# Nanobody substitutions against a Thalassovita Hint domain protein

The target is a Hedgehog/Intein (Hint) domain-containing protein from Thalassovita.

Target sequence: MKPKTVRARRGGNVTKAPTEATFGILPGTQILTLDGALPVEVLSPGDKIITRSSGVAMLKGVECGYKTCETVRVRAGSLGHDRPGMDTILPSKQKILIRDWRAQALYNEPQKLIEAQNLIDGEYLRLQPAAQHMVFRLFFDEPQVIYADGLELDCATASIRMMA

Starting nanobody, numbered sequentially along the chain: QVQLQESGGGLVQPGGSLRLSCAASGRLSDNYWMSWFRQAPGKEREFVATANRDMSRIFYADSVQGRFTVSRDNAKNTVYLQMNSLKPEDTAVYYCAIIDKLGESQFKFYWGQGTQVTVSS

Co-folded model of the target and the binder:
């Protein structure tokens, strides 16, 4: 049984809250940068991030905070081309780029950004129950797809969430 | 609840052929995919082939394209994988899967228990 850490300002996260759209990156996830793969928690605005869309993009902002959310464990190698390089955990609503058989067969597209929860199959991608997680969100001037443990993650969704 | 039963695995020499069957029971939507995956010793389970219900869209992994063919018996809810020109690299446990479309971006996966295929001289 895990010990619980109780802090006065964590507030309200002991019970499952009504569903909120939670996306982002969990601590320890390795983000590919010009300085190599670095854990998301050490990134700062101004860092140069390797991205699919632009090659290199400057990180403009980082948000972090505790969120209660379901997550998806993505098994190493499960999404084609040895991706991810290790078992990787994502918030269930985090969008990832798929480019394997799933994109063409299930979505009739050569590639597709899709929420991790929509790819749950009970074998390669498995749902994990809601729990409190520190969640990071990375911001760029334009939507970007970054490399996180070898997965391709969408980083544009924070701007859309602010509009809601 | 959907249950899948694979059959037809066995031992075959290189260059030989096998036909795998996957029988499905239970309730499915009008919109589902019948799929094959395989897992070689020490490797992750990998995609082999998939076809939609009416067989109008069929996809194969590059490693089996031209050698494997998916077909279906409409009356029996059974899909087949015809495997020709088998190579030692095709040795694996072969799993049937059904991917049932529940919504625009939502799918439910059902997995069979697997059947062993061994290609060896």
């Amino acid at each position: 049984m895990k010990p619980k850490t109780v802090r006065a300002r964590r507030g309200g996260n002991v019970t499952k809250a009504p569903t909120e759209a939670t996306f982002g990156i969990l601590p320890g996830t390795q983000i590919l940068t010009l300085d190599g793969a670095l854990p998301v928690e050490v990134l700062s605005p101004g860092d140069k991030i390797i991205t699919r869309s632009s090659g290199v993009a400057m990180l403009k902002g980082v948000e972090c905070g505790y969120k209660t959310c379901e997550t998806v464990r993505v098994r190493a190698g499960s999404l084609g081309h040895d991706r991810p390089g290790m078992d990787t955990i994502l918030p269930s609503k985090q969008k990832i780029l798929i480019r394997d058989w799933r994109a063409q067969a299930l979505y009739n597209e050569p590639q597709k950004l899709i929420e991790a929860q929509n790819l749950i199959d009970g074998e390669y991608l498995r749902l994990q129950p809601a729990a409190q997680h520190m969640v990071f969100r990375l911001f760029f001037d334009e939507p970007q797809v970054i490399y996180a443990d070898g997965l391709e993650l969408d980083c544009a969704t924070a701007s859309i969430r602010m509009m809601a | 609840q959907v249950q899948l039963q694979e059959s037809g695995g066995g031992l075959v020499q290189p260059g030989g052929s096998l036909r795998l069957s996957c029988a499905a029971s239970g309730r499915l939507s009008d919109n589902y995919w019948m799929s094959w995956f395989r897992q070689a010793p020490g490797k992750e389970r990998e995609f082999v082939a998939t076809a939609n219900r009416d067989m109008s869209r069929i996809f194969y992994a590059d490693s089996v394209q031209g050698r494997f063919t998916v077909s279906r018996d409409n009356a029996k809810n059974t899909v087949y994988l015809q495997m020709n020109s088998l190579k030692p690299e095709d040795t694996a446990v072969y799993y049937c899967a059904i991917i049932d479309k529940l919504g625009e971006s939502q799918f439910k996966f059902y997995w069979g228990q697997g059947t062993q295929v061994t290609v060896s001289s």

All structures and binding outcomes here are computed, so experiments might show something different.

## F107W

Does the F107W variant bind the target more tightly than the starting nanobody does?

Prediction: Yes, far more tightly.

In the binder's CDR3 loop, F107 rests against L106 and Y107 in a helical part of the target. Tryptophan keeps both partners, and its larger ring system probably covers this nonpolar patch more fully. Elsewhere, binder F37 loses contact with target Y124. This design becomes the baseline.

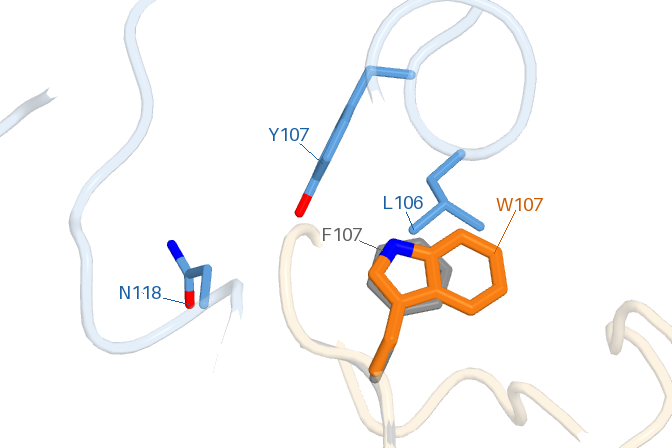
F107W beside target L106, Y107 and N118, with the old side chain in gray, the new one in orange and target residues in blue. Each close-up shows one of several predicted models, with close polar atoms joined by dashes; only those that persist from model to model count as bonds in the text.

## W107F/F109I

Is W107F/F109I something I'd regret ordering, as far as binding goes?

Prediction: Probably, since expected binding gets much worse.

This design undoes the tryptophan substitution and replaces a second CDR3 ring, F109, which lies against target W101 and D121. The nanobody can no longer be placed reliably on the target. The reversal alone could explain a large drop, but the starting nanobody has a defined interface with F107, so isoleucine probably adds to the damage. The baseline keeps W107 and F109.

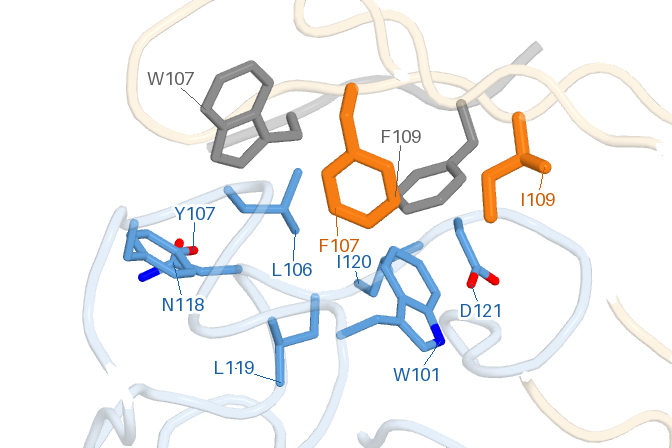
W107F/F109I with target residues including W101, L106, Y107 and D121.

## I99S

Is binding to the target enhanced by I99S?

Prediction: No, it is essentially unaltered.

I99 in the binder's CDR3 sits against target W101 and L106, which the smaller, polar serine only grazes. Meanwhile, binder framework residues F37 and W111 gain contact with target Y124, which may offset the loss. The baseline retains I99.

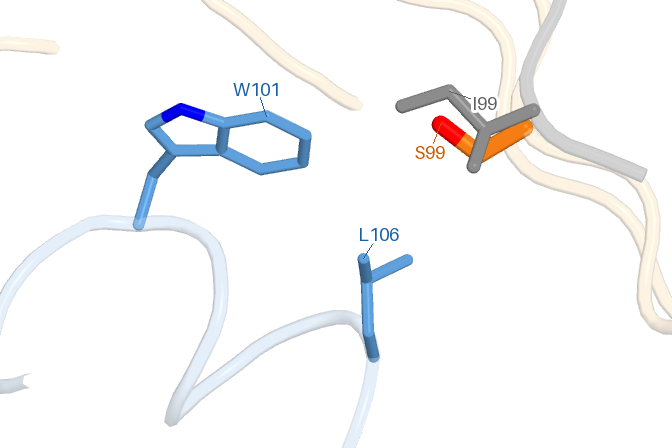
I99S beside target W101 and L106.

## R57S

Is binding preserved in the R57S variant?

Prediction: No, it is greatly reduced.

R57 in the binder's CDR2 hydrogen-bonds to the backbone of target Q104. It also lies along target loop residue N108 and hydrogen-bonds to it. With serine, no dependable binding arrangement emerges. Arginine carries several hydrogen-bond donors on a long side chain, and serine is probably too short to bridge these partners. R57 stays.

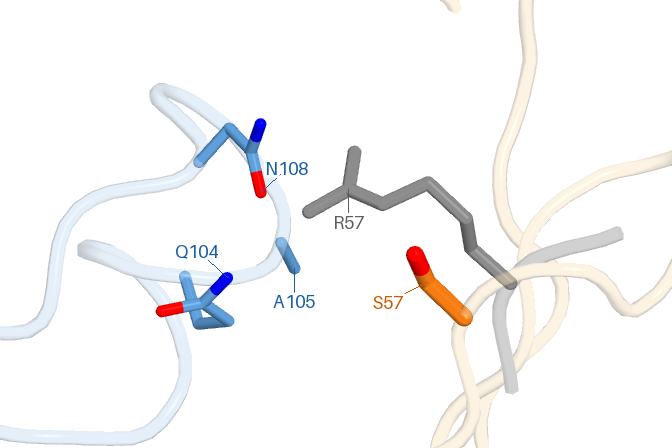
R57S beside target Q104, A105 and N108.

## F59H

Does the F59H variant bind more tightly than the baseline does?

Prediction: No, about as tightly.

F59 in the binder's CDR2 leans on target helix residues Q104 and A105, and histidine touches the same pair. A smaller, more polar ring appears acceptable here, perhaps because it still presents a flat face to the helix. With no clear gain, the baseline keeps F59.

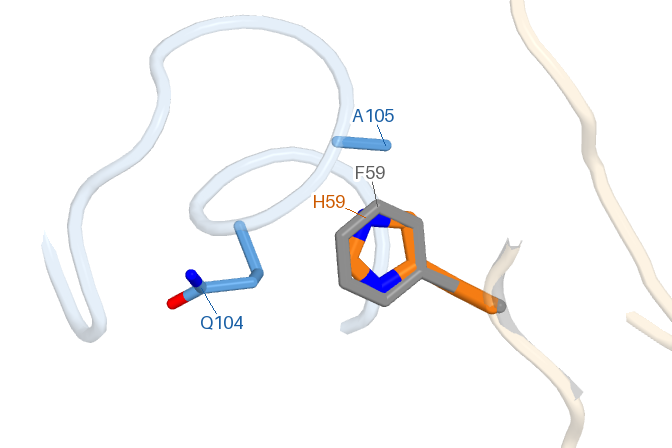
F59H beside target Q104 and A105.

## F59E/F109L

Would I regret ordering F59E/F109L for its binding?

Prediction: Probably, as modelled binding is far weaker.

The binder gives up two aromatic rings, one against target Q104 and A105 and the other against target W101 and D121. Its position on the target becomes uncertain. Glutamate brings a charge that may be costly to shield from water, while leucine lacks phenylalanine's flat surface. Either substitution could be responsible, and neither is kept.

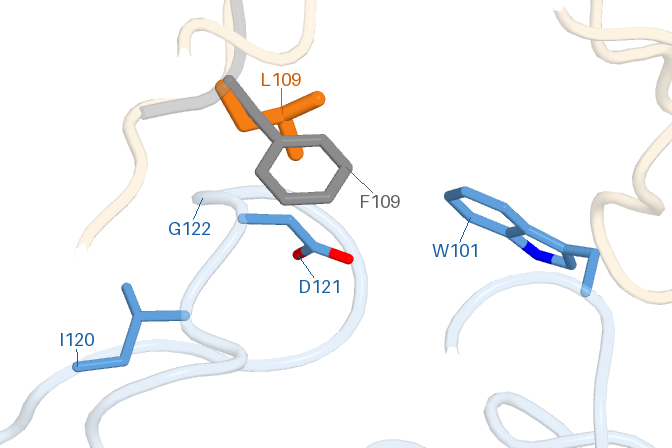
F109L, overlaid on the baseline's pose, near target W101, I120, D121 and G122.

## R57V/F59L

Does R57V/F59L enhance binding to the target?

Prediction: No, binding is sharply diminished.

Valine's side chain cannot make the hydrogen bonds that binder R57 offers target Q104 and N108. Leucine also replaces the ring that meets target Q104 and A105. The resulting complex is too uncertain for new contacts to be assigned. Given R57S, losing arginine may be enough to explain the drop, leaving leucine's own effect unknown. The baseline is unchanged.

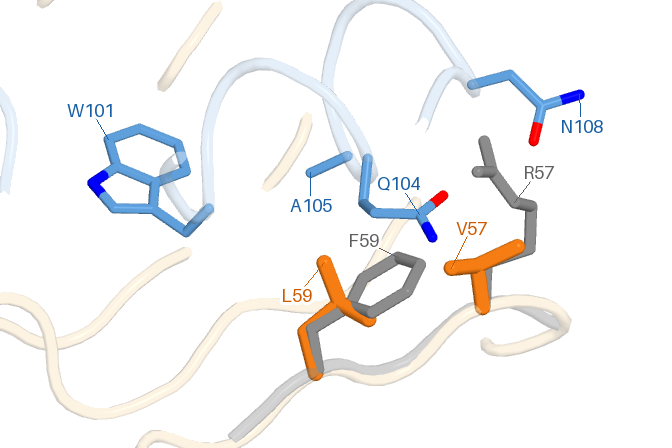
R57V/F59L, overlaid on the baseline's pose, near target W101, Q104, A105 and N108.

## F109R

Is binding to the target preserved with F109R?

Prediction: No, it falls steeply.

Binder F109 touches target W101 and D121, so a positive charge might seem a natural partner for the aspartate. Yet the arginine variant has no reliable placement on the target. This site seems to need a ring's packing more than an opposite charge, and nearby target R102 might also repel arginine. F109 remains in the baseline.

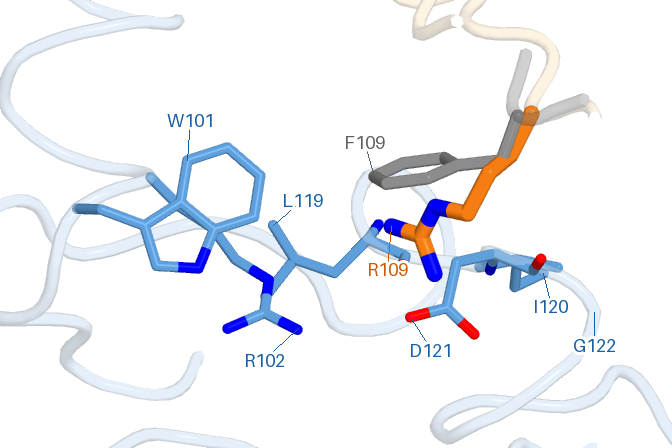
F109R, overlaid on the baseline's pose, with target residues including W101, R102 and D121.

## I58T/F109Y

Does the I58T/F109Y variant bind the target more tightly than the baseline does?

Prediction: Yes, more tightly.

Tyrosine preserves the ring at binder position 109 and still lies against target D121, although the contact with target W101 drops away. Position 58 in the binder's CDR2 makes no consistent target contact as either isoleucine or threonine.

These contacts do not explain the gain. The tyrosine hydroxyl may suit the polar surroundings, or threonine may influence the loop's shape, but their effects cannot be separated. Both substitutions join F107W in the new baseline.

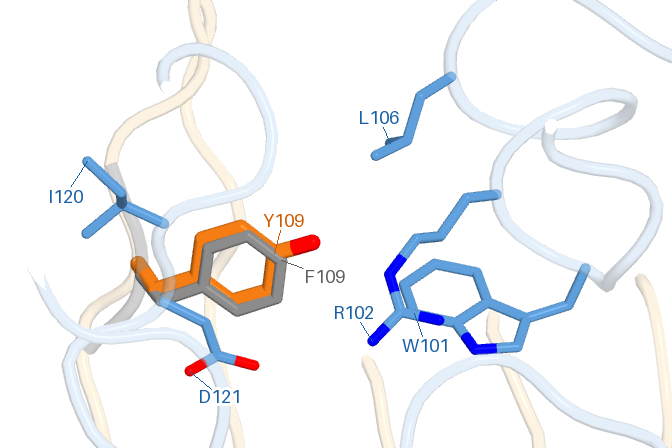
F109Y with target residues including W101, R102 and D121.

## R57M

Is R57M an order I'd regret, in terms of binding?

Prediction: Probably, because computed binding gets much worse.

Methionine offers much of arginine's length, but cannot donate the hydrogen bonds that binder R57 makes to target Q104 and N108. No trustworthy complex emerges. This suggests that reach alone is insufficient and that arginine's polar, charged tip matters. The baseline keeps R57.

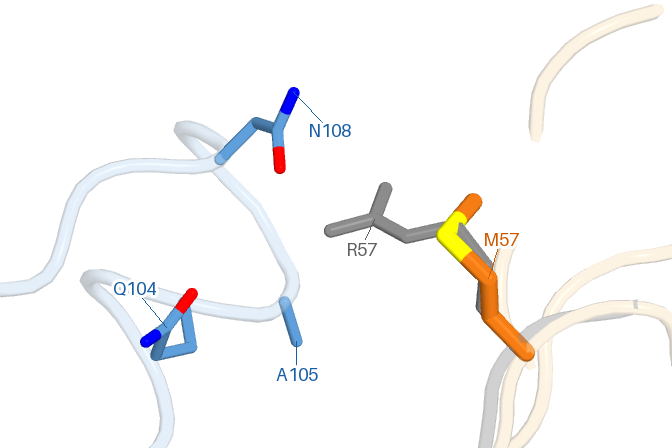
R57M, overlaid on the baseline's pose, near target Q104, A105 and N108.

## T50L/F59M

Is binding enhanced in the T50L/F59M variant?

Prediction: No, it is diminished.

T50 in the binder's CDR2 only brushes target W101 and A105, whereas leucine settles against A105. Methionine at binder position 59 keeps target A105 but trades Q104 for W101. The contacts give no clear reason for the decline. The new side chains may crowd the helix, or flexible methionine may fit less well than a ring. Neither substitution is carried forward.

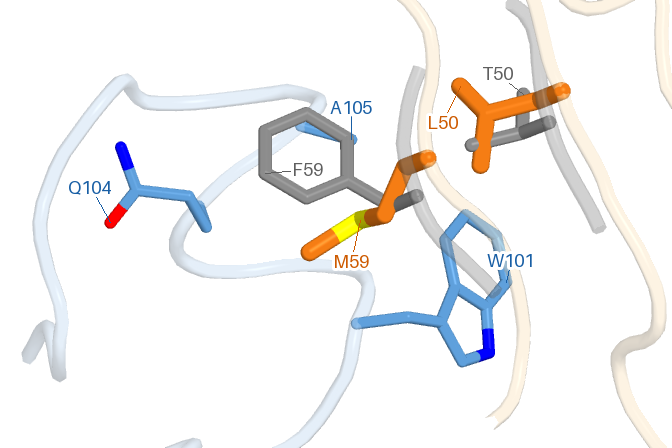
T50L/F59M beside target W101, Q104 and A105.

## W107N

Does the W107N variant preserve binding?

Prediction: No, binding is greatly reduced.

Binder W107 covers target L106 and Y107. Asparagine exchanges that packing for a hydrogen bond to target Y107, and binder K101 gains another to the backbone of target L106. The new bonds apparently cannot repay the loss of a broad nonpolar surface, perhaps because polar groups must give up bonds to water to form them. W107 stays.

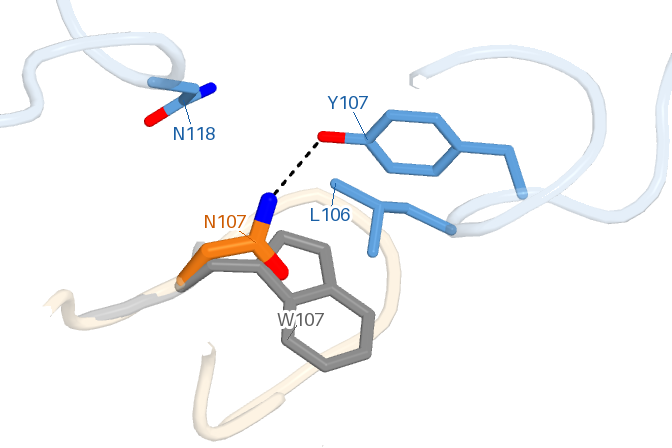
W107N beside target L106, Y107 and N118.

## R57Y/Y109G

Does R57Y/Y109G make the nanobody bind more tightly than the baseline?

Prediction: No, far less tightly.

A rigid tyrosine at binder position 57 is unlikely to reproduce arginine's bonds to target Q104 and N108. Glycine at binder position 109 removes the side chain that meets target D121 and may loosen CDR3. The binding arrangement is left unresolved, and the loss cannot be divided between the substitutions. Both are set aside.

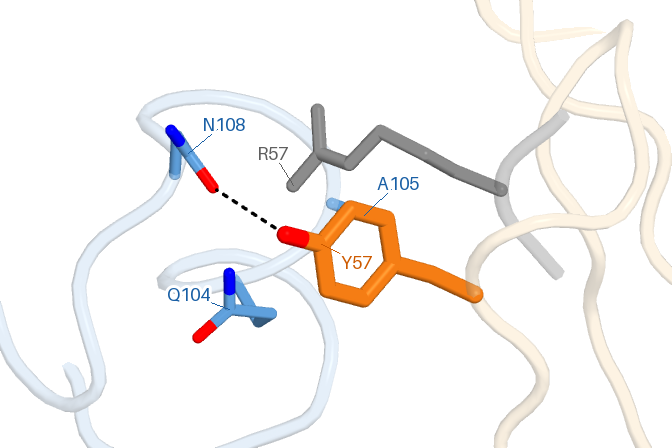
R57Y beside target Q104, A105 and N108.

## R57V/F59T

Judging by binding, would I regret ordering R57V/F59T?

Prediction: Probably, since binding is expected to be much weaker.

In the baseline, these two CDR2 positions engage target Q104, A105 and N108. Neither valine nor threonine keeps a stable target contact, probably because both are too short. Binder W107 also loses contact with target Y107, suggesting that the disturbance extends to CDR3. The baseline stands.

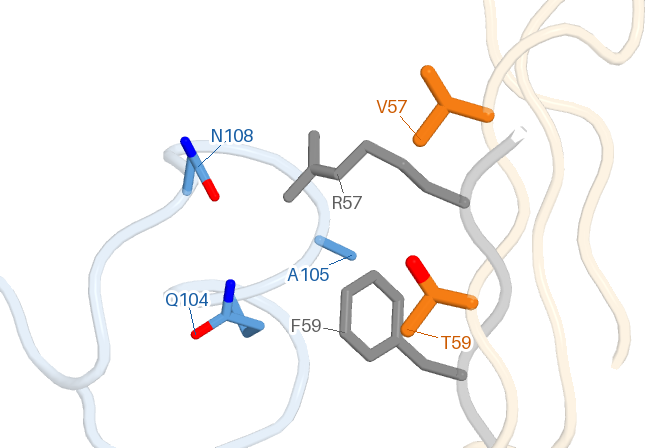
R57V/F59T beside target Q104, A105 and N108.

## Y109I

Is binding to the target enhanced by Y109I?

Prediction: No, it is greatly diminished.

Isoleucine replaces the binder ring that rests on target D121, and the nanobody no longer has a well-defined position. Isoleucine is hydrophobic but shorter and branched, so the result suggests that an aromatic ring's shape and reach matter here. Y109 is retained.

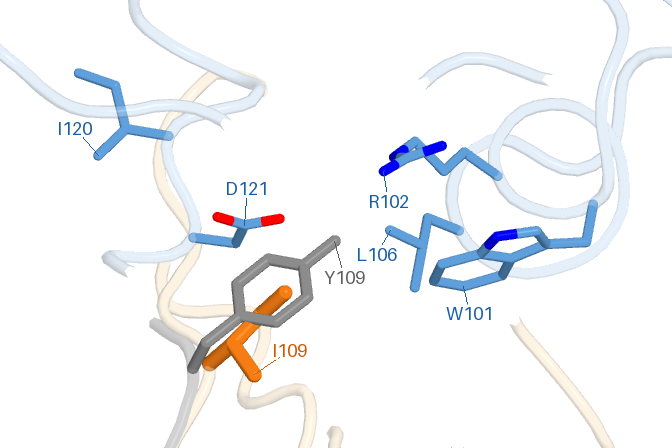
Y109I, overlaid on the baseline's pose, with target residues including W101, I120 and D121.

## The final design: I58T/F107W/F109Y

The best design overall carries I58T/F107W/F109Y and is predicted to bind far better than the starting nanobody. Its interface is modelled with confidence.

Final sequence: QVQLQESGGGLVQPGGSLRLSCAASGRLSDNYWMSWFRQAPGKEREFVATANRDMSRTFYADSVQGRFTVSRDNAKNTVYLQMNSLKPEDTAVYYCAIIDKLGESQWKYYWGQGTQVTVSS

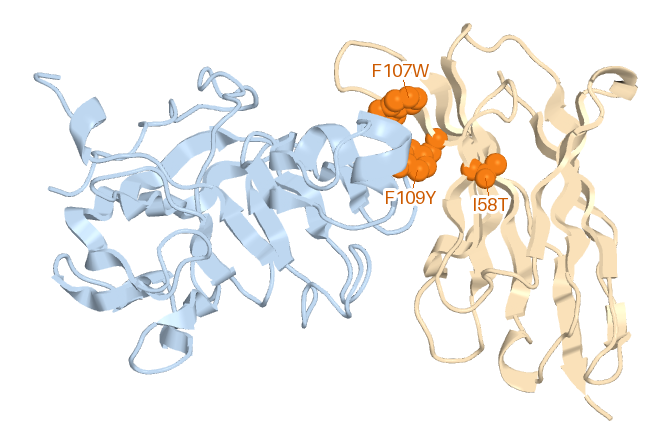
The whole final complex, with the target in pale blue, the binder in pale orange and the I58T/F107W/F109Y side chains as orange spheres.

## What this target wants from a binder

The predictions favor aromatic packing around the target's helical stretch from W101 to Y107, supported by hydrogen bonds. At binder position 107 they favor tryptophan against target L106 and Y107, well ahead of phenylalanine or asparagine. At position 57 they favor arginine, bridging target Q104 and N108. At position 109 they favor phenylalanine or tyrosine against target D121, with tyrosine's advantage seen only alongside I58T.

There is some freedom at binder position 59, where histidine does about as well as phenylalanine, and at position 99, which tolerates serine. Every design without a ring at 59 fares worse, though each also carries a second substitution.

Other modelled contacts remain untested by substitution. Binder W33 meets target A105 and L106, while framework residues F37 and F47 meet target W101. Binder E44 and R45 form salt bridges with target R75 and E123, respectively, and binder W111 hydrogen-bonds to the backbone of target D121.

The predictions argue against replacing binder R57, shrinking W107 or removing the ring at 109, even when the replacement offers a new hydrogen bond or a seemingly complementary charge.